# Editing a minibinder against a DsrE family protein

The target was a DsrE family protein from an unclassified Salinisphaera.

Target sequence: MKAIPVHPTRRRLLGGLLPAGLLLGAGGVAAAADSRAGVVYHLSDSARATGAIRNLENHRAADDGIEIAVVALAGGVDFLRSGAKDDNGNDYSALVEALSFKDIRFLACGNTLEALDIDPADLHFGVEVVASGVAEIARLQNERGFAYIRP

Starting binder sequence: DELRDMSQEDRRELIRARREFYREMKRENGDDISDDPEELFEAFRNWLRERGLDRFLKARRLQQ

Folding the sequences together gives this model.
């Protein structure tokens, strides 16, 4: 027996009675911006990819609720190309796919792909492309409150 | 390679389905989720079939 529904409070009282002396000027309480914890990994060098993958595995194991995004730009996109291998000749694709299945997003900088003449279709299954990697990192931090890690 | 035949909309939907699959797997199995991509893909194919999301099974990566 486990079906304990975690229903949020069912109170639909729109009582603006907040102990903090709130204002009555906000008729509808807008839901707070998405405050779910998140982290963005900034990967600018694929030589760091093996270590970054280790960090991602450990991070997901430690916290299965956090949103994890990896933004790859500049030399950091190379390990996301199909067929990319680490220094020992092992394919990155298996590791990236396993992490993707564990709800880790891999985001490649479109400006980098264009500058390096890399076709997005040649990236690993499920890699997403964003127009600008640095802009996406900034957006995640400023608009979503993401922590920032540079592996 | 076969990802070239998938529309961007289909690609986004598949990524969302994969996210939901992981949440269900985590809820049911906790930390006992396989790290083997081939086992994960097999389980994901079955999950898609069970939910009537058969259109994604055409992607060659998911057929193997």
């Amino acid at each position: 027996m486990k079906a304990i529904p975690v229903h949020p409070t069912r109170r639909r009282l729109l009582g603006g009675l907040l102990p903090a002396g709130l204002l009555l000027g906000a008729g509808g309480v807008a839901a707070a911006a998405d405050s779910r914890a998140g982290v963005v990994y900034h990967l600018s060098d694929s030589a760091r990819a093996t270590g970054a993958i280790r960090n991602l595995e450990n991070h997901r194991a430690a916290d299965d609720g956090i949103e994890i995004a990896v933004v790859a730009l500049a030399g950091g996109v190379d390990f996301l190309r199909s067929g990319a291998k680490d220094d020992n000749g092992n394919d990155y694709s298996a590791l990236v796919e396993a992490l993707s299945f564990k709800d880790i997003r891999f985001l490649a900088c479109g400006n980098t792909l264009e500058a390096l003449d890399i076709d997005p279709a040649d990236l690993h299954f499920g890699v997403e492309v964003v127009a600008s990697g640095v802009a996406e990192i900034a957006r995640l931090q400023n608009e979503r409150g993401f922590a920032y890690i540079r592996p | 390679d076969e990802l070239r035949d998938m529309s961007q909309e289909d690609r986004r939907e598949l990524i969302r389905a994969r996210r939901e699959f992981y949440r269900e797997m985590k809820r049911e199995n906790g930390d006992d989720i396989s790290d083997d991509p081939e086992e994960l893909f097999e389980a994901f194919r079955n999950w898609l079939r069970e939910r009537g999301l058969d259109r994604f099974l055409k992607a060659r990566r998911l057929q193997q």

Every structure and binding effect described here was computed, and none was measured.

## Mutant 1: F to R at position 44

In the starting design, which served as the first baseline, F44 on binder helix 2 rested against target F101. With R there, engagement with the target likely faded. No reliable pose emerged, perhaps because a charged side chain suited this aromatic contact poorly. F44 stayed.

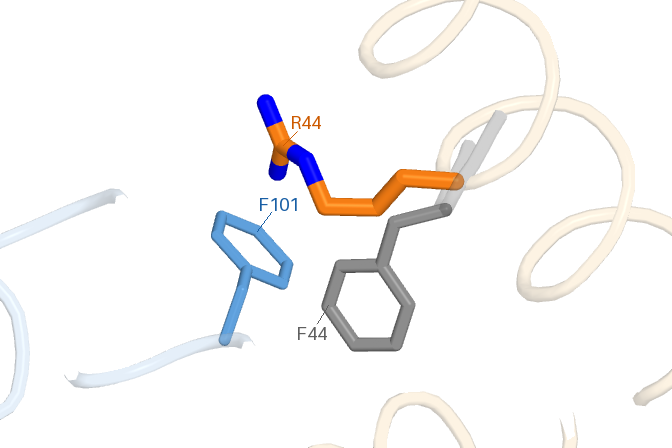
F to R at position 44, overlaid on the earlier pose, with the old side chain gray, the new one orange and target F101 blue. In every panel, a dashed line is a polar contact in that particular model; the text follows the consensus of the predictions, so the two can differ.

## Mutant 2: L to Y at position 40

Binder L40, also on helix 2, touched target F101. Should Y replace it, recognition was predicted to deteriorate. The mutant could not be placed with confidence, so crowding by the larger ring remained only a possible explanation. L40 stayed.

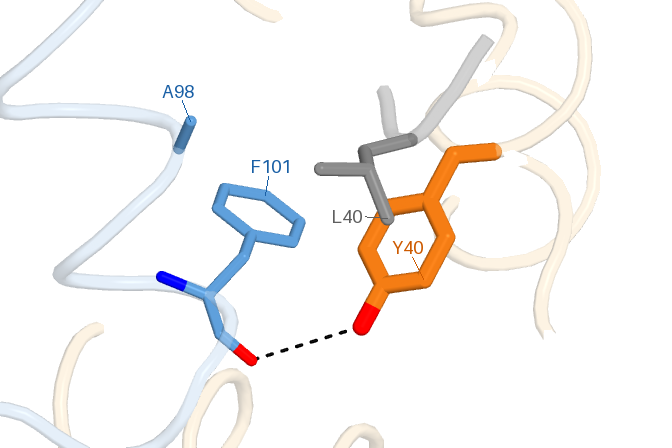
L to Y at position 40, with target A98 and F101.

## Mutant 3: R to Q at position 18

On binder helix 1, R18 lay against target S100 and F101. In the mutant, the modelled association was stronger than in the baseline. The pose shifted, and Q18 kept those partners while also reaching target F125, although binder K26 left target D64. A shorter, neutral side chain probably fitted better beside the aromatic rings. The edit was carried forward.

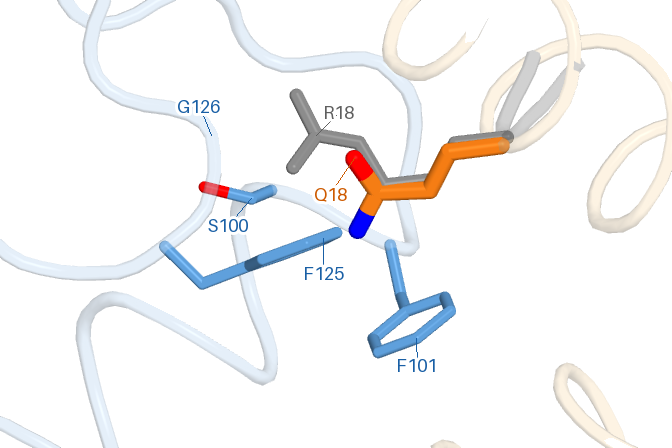
R to Q at position 18, with the old binder overlaid on the new pose beside target S100, F101, F125 and G126.

## Mutant 4: D to E at position 10 and P to V at position 37

Binder D10 on helix 1 had no lasting target contact, while P37 on helix 2 touched target A94. Judged against the baseline, the pair conferred improved predicted binding. E10 remained unengaged, V37 reached target E97 as well as A94, and in the shifted pose binder Q18 hydrogen-bonded to target S100. V37 may have seated helix 2 better, but neither edit was tested alone. Both were kept.

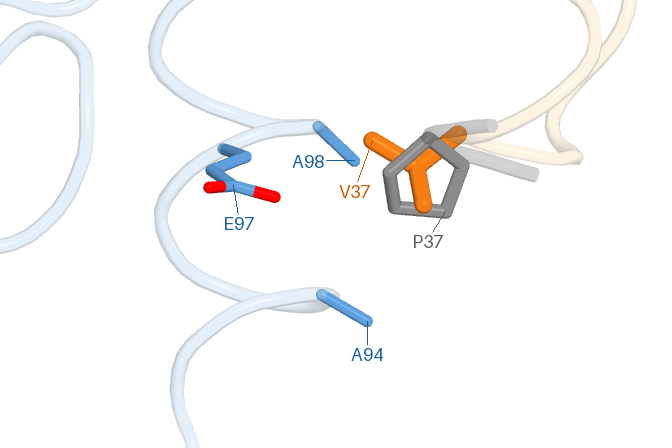
P to V at position 37, with target A94, E97 and A98.

## Mutant 5: L to P at position 3 and Q to L at position 8

Binder loop residue L3 touched target F125, and Q8 on helix 1 had no regular partner. Computed binding improved over the baseline. P3 gave up its contact, but L8 settled against target P120 and V129. As the pose moved, binder I15 gained target V127 and binder F44 gained target F125. Broader nonpolar contact plausibly explained the gain, though the edits' shares were unresolved. Both entered the baseline.

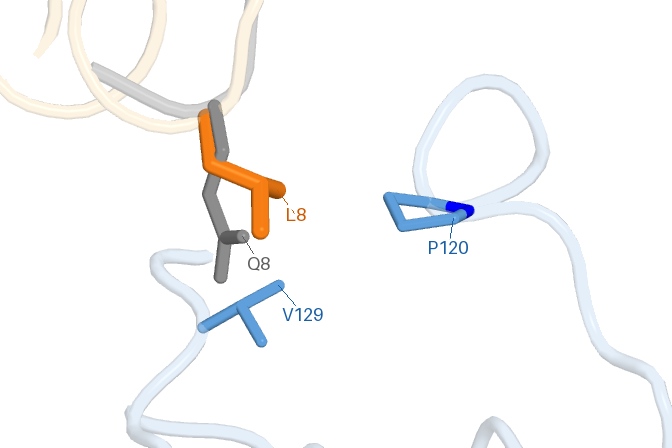
Q to L at position 8, with the old binder overlaid on the new pose beside target P120 and V129.

## Mutant 6: L to A at position 14

This edit shortened binder L14, which leaned on target F125 from helix 1. It made little difference to predicted binding. A14 still touched F125, suggesting that a methyl group sufficed here, and a few contacts elsewhere were exchanged. The baseline kept L14.

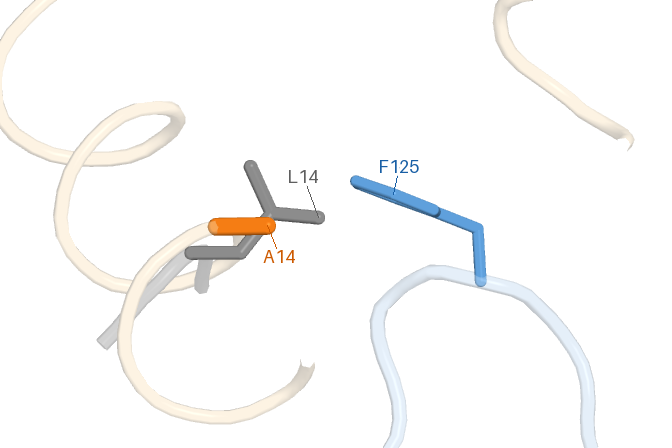
L to A at position 14, with target F125.

## Mutant 7: Q to R at position 18

Binder Q18 now hydrogen-bonded to target S100 and lay against F101 and F125. With R restored, predicted engagement faded sharply. R18 still touched S100 and F101 but lost the hydrogen bond and F125. The pose shifted, and binder R11 and I15 lost target H124 and V127, respectively. As in mutant 3, a compact, neutral amide seemed the better fit. Q18 stayed.

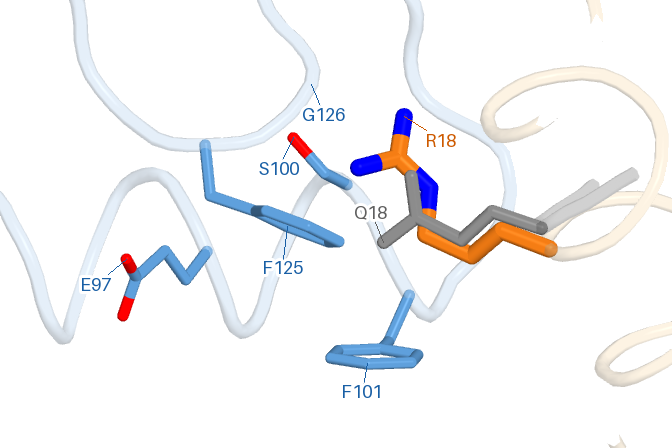
Q to R at position 18, with target E97, S100, F101, F125 and G126.

## Mutant 8: R to E at position 61

Binder loop residue R61 formed a salt bridge with target E97 and touched F125. Should its charge be reversed, recognition was expected to continue essentially unaltered. In a shifted pose, E61 retained only F125. The bridge appeared dispensable, as salt bridges open to water often are. The edit was not adopted.

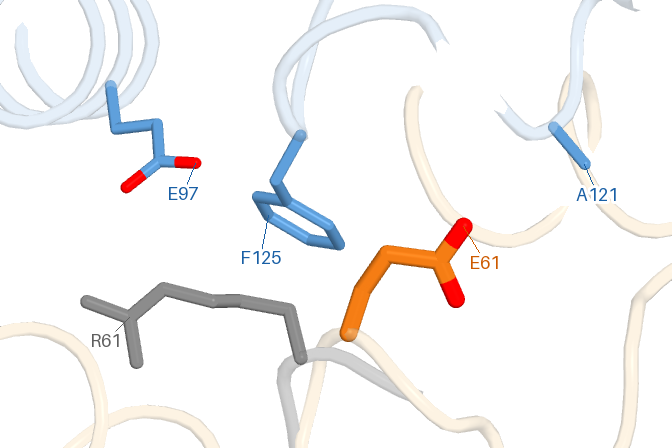
R to E at position 61, with target E97, A121 and F125.

## Mutant 9: A to L at position 43

A43 on binder helix 2 made no persistent target contact. In the mutant, the modelled association was stronger than in the baseline. L43 had no stable partner either, but the pose shifted and binder R11 gained a hydrogen bond to the target P120 backbone, while binder R19 and R23 lost salt bridges to target E128 and D103. The benefit was probably indirect, perhaps through packing within the binder. L43 was carried forward.

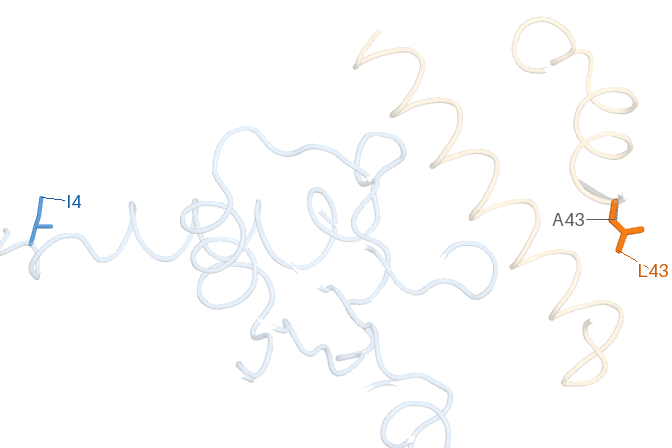
A to L at position 43, with target I4.

## Mutant 10: F to E at position 41

From helix 2, binder F41 contacted target E97, F101 and F125. Against the baseline, the edit conferred greatly diminished predicted binding. E41 lost F125 and brought negative charge beside E97, while binder Q18 lost its hold on target S100. Repulsion and lost aromatic packing likely both contributed. F41 stayed.

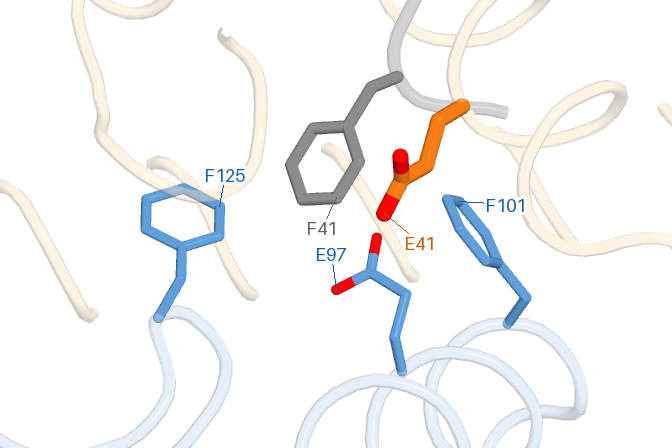
F to E at position 41, with target E97, F101 and F125.

## Mutant 11: E to D at position 39

E39 on binder helix 2 had no regular target partner. Computed binding held steady versus the baseline. D39 was equally unengaged, so shortening the side chain while keeping its charge presumably left the interface undisturbed. E39 was retained.

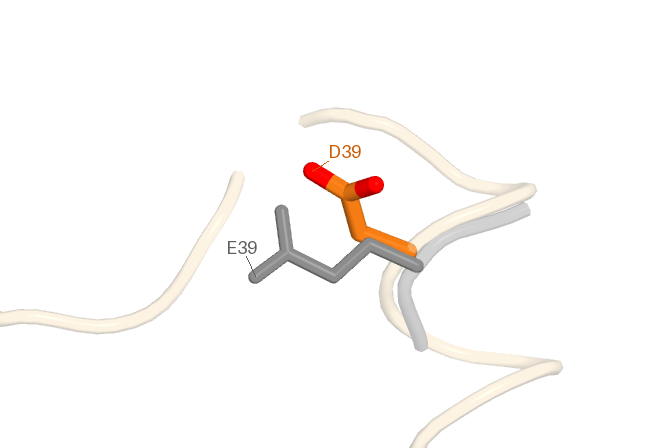
E to D at position 39, with no target residue near enough to draw.

## Mutant 12: I to E at position 15

This edit concerned binder I15 on helix 1, which covered target G126, V127 and E128. It hurt predicted binding badly. E15 touched only the like-charged E128, binder L8 lost target P120 and V129, and binder R11 lost its hydrogen bond to P120. Despite new contacts elsewhere, replacing nonpolar packing with repulsion seemed to loosen this end of the helix. I15 stayed.

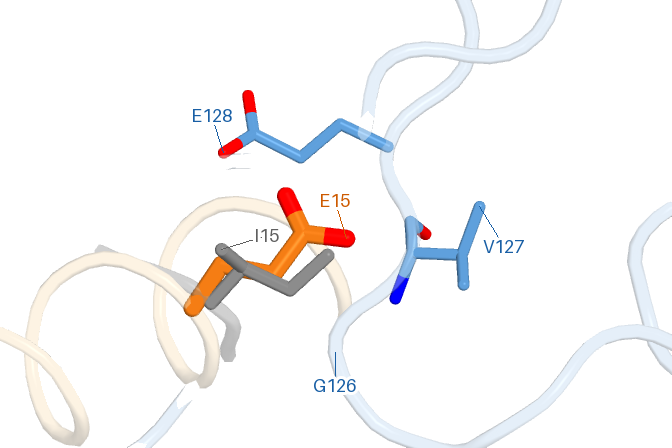
I to E at position 15, with target G126, V127 and E128.

## Mutant 13: Y to E at position 22

Y22 on binder helix 1 stretched across target F101, K102 and D103. The mutant's engagement likely fell steeply. E22 kept F101 but placed its charge near D103, and binder R19 lost its salt bridge to that residue. An acid probably could neither replace the ring's broad surface nor sit comfortably beside another acid. The edit was dropped.

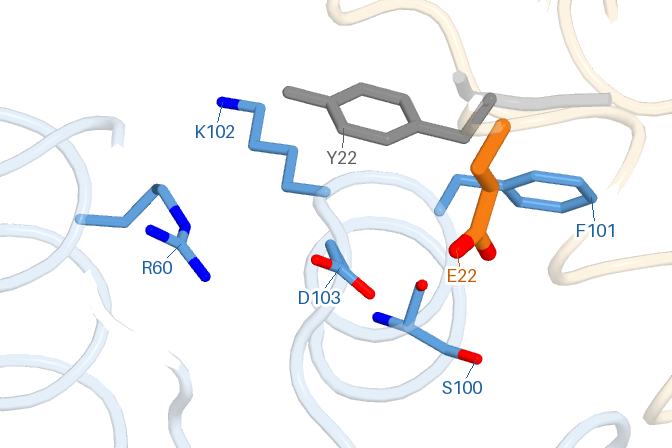
Y to E at position 22, with target R60, S100, F101, K102 and D103.

## Mutant 14: R to M at position 19 and F to H at position 41

Binder R19 on helix 1 formed a salt bridge with target D103 and lay against the like-charged R105. Binder F41 contacted target E97, F101 and F125. Should both edits be made, recognition was predicted to deteriorate severely. M19 kept only R105, while H41 touched both rings and hydrogen-bonded to E97. The lost bridge, the more polar ring or both could have been responsible. Neither edit was kept.

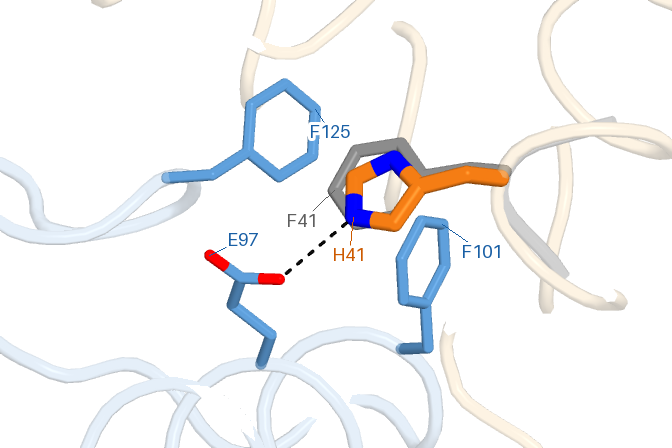
F to H at position 41, with target E97, F101 and F125.

## Mutant 15: W to F at position 47 and R to K at position 60

Neither binder W47 on helix 2 nor binder R60 in a loop consistently touched the target. In the mutant, the modelled association was weaker than in the baseline. F47 and K60 also lacked partners, and binder K26 gained contact with target D64, so the contacts did not explain the decline. Both edits were dropped.

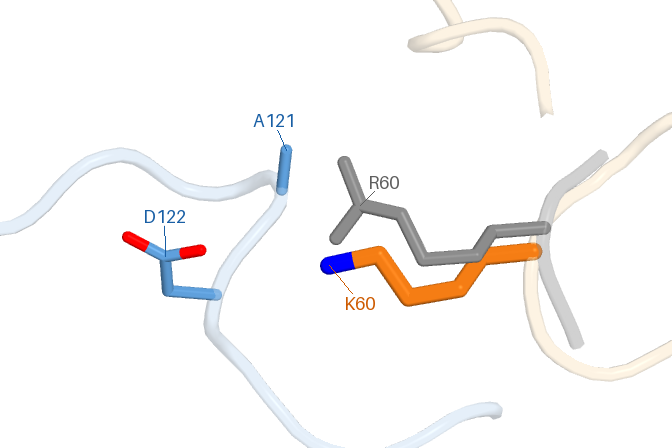
R to K at position 60, with target A121 and D122.

## Mutant 16: D to T at position 5 and S to P at position 34

In the binder's loops, D5 touched target A121 near the like-charged D119, and S34 grazed target K102. Judged against the baseline, the pair conferred no clear change in predicted binding. The pose shifted, T5 disengaged and P34 still only brushed K102. Relief of repulsion may have offset the lost contact. The baseline stood.

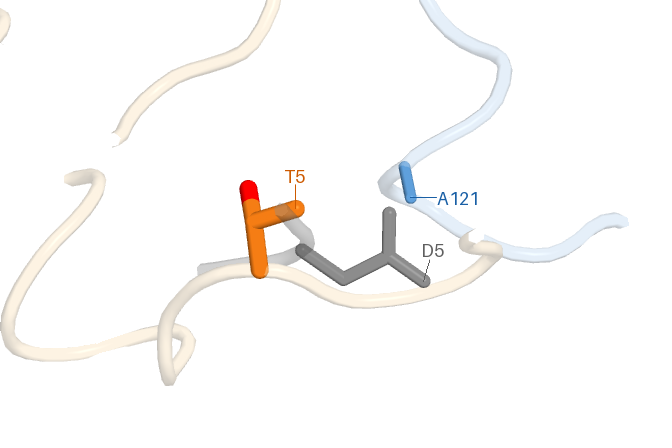
D to T at position 5, with target A121.

## Mutant 17: R to M at position 11 and F to I at position 41

Binder R11 on helix 1 hydrogen-bonded to the target backbone at P120, H124 and V127, while binder F41 met target E97, F101 and F125. Computed binding fell far below the baseline, and no trustworthy pose was found. M cannot donate those hydrogen bonds and I lacks a flat ring, so either edit might have been costly. Neither was adopted.

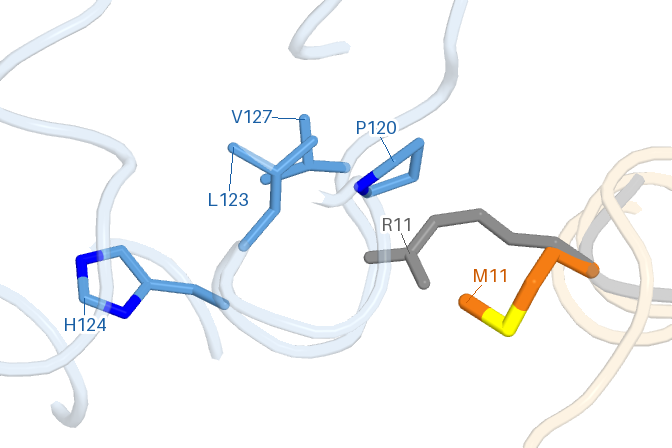
R to M at position 11, overlaid on the earlier pose, with target P120, L123, H124 and V127.

## Mutant 18: R to K at position 60

Here binder R60, a loop residue without a lasting target contact, was edited alone. This left predicted binding about the same, and K60 found no partner. The decline in mutant 15 therefore pointed to the loss of W47, alone or in combination, perhaps because that ring supported the binder's fold. R60 was retained.

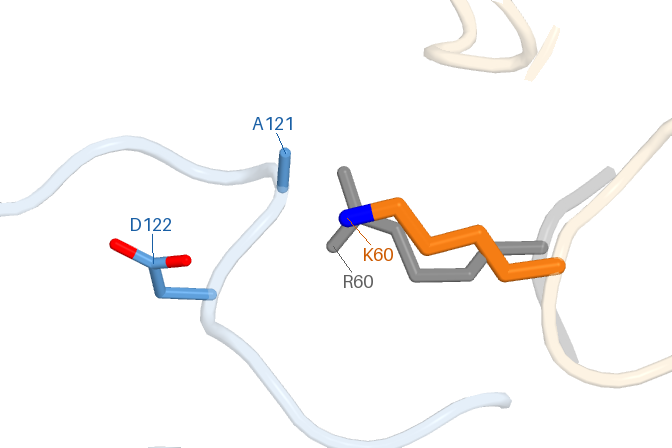
R to K at position 60, with target A121 and D122.

## The final design and what the target favored

Mutant 9 was the best design, with predicted binding far better than the start and a confidently modelled interface. It carried the new residues P3, L8, E10, Q18, V37 and L43.

Final binder sequence: DEPRDMSLEERRELIRAQREFYREMKRENGDDISDDVEELFELFRNWLRERGLDRFLKARRLQQ

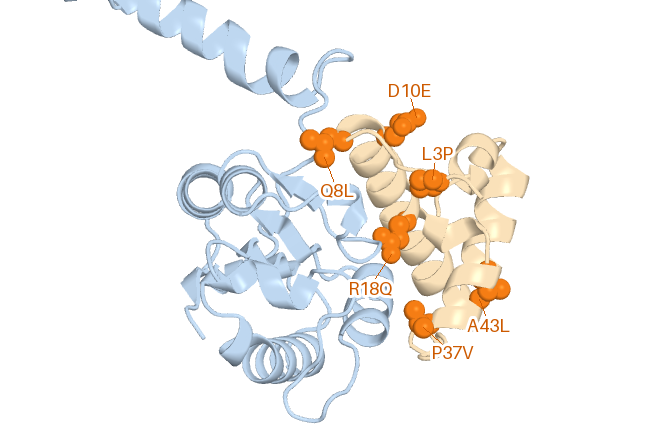
The final complex, with the target pale blue, the binder pale orange and side chains that differ from the start as orange spheres.

The predictions favored a nonpolar and aromatic surface around target F101 and F125, supplied by binder F21, Y22, L40, F41 and F44. Beside it, they preferred neutral Q at position 18, able to hydrogen-bond to target S100. Along the target stretch from P120 to V129, the favored design combined nonpolar L8 and I15 with R11 as a hydrogen-bond donor to the target backbone. Binder V37 against the target helix and binder R19 paired with target D103 extended the interface, although positions 8, 11, 19 and 37 were only edited alongside others, and position 21 was never edited. Bulky L43 and W47 seemed to help indirectly.

The predictions disfavored acids at binder positions 15, 22 and 41, which faced target E128, D103 and E97, respectively. They also disfavored R at 18 or 44 and Y at 40, while tolerating the edits tried at 5, 14, 34, 39, 60 and 61.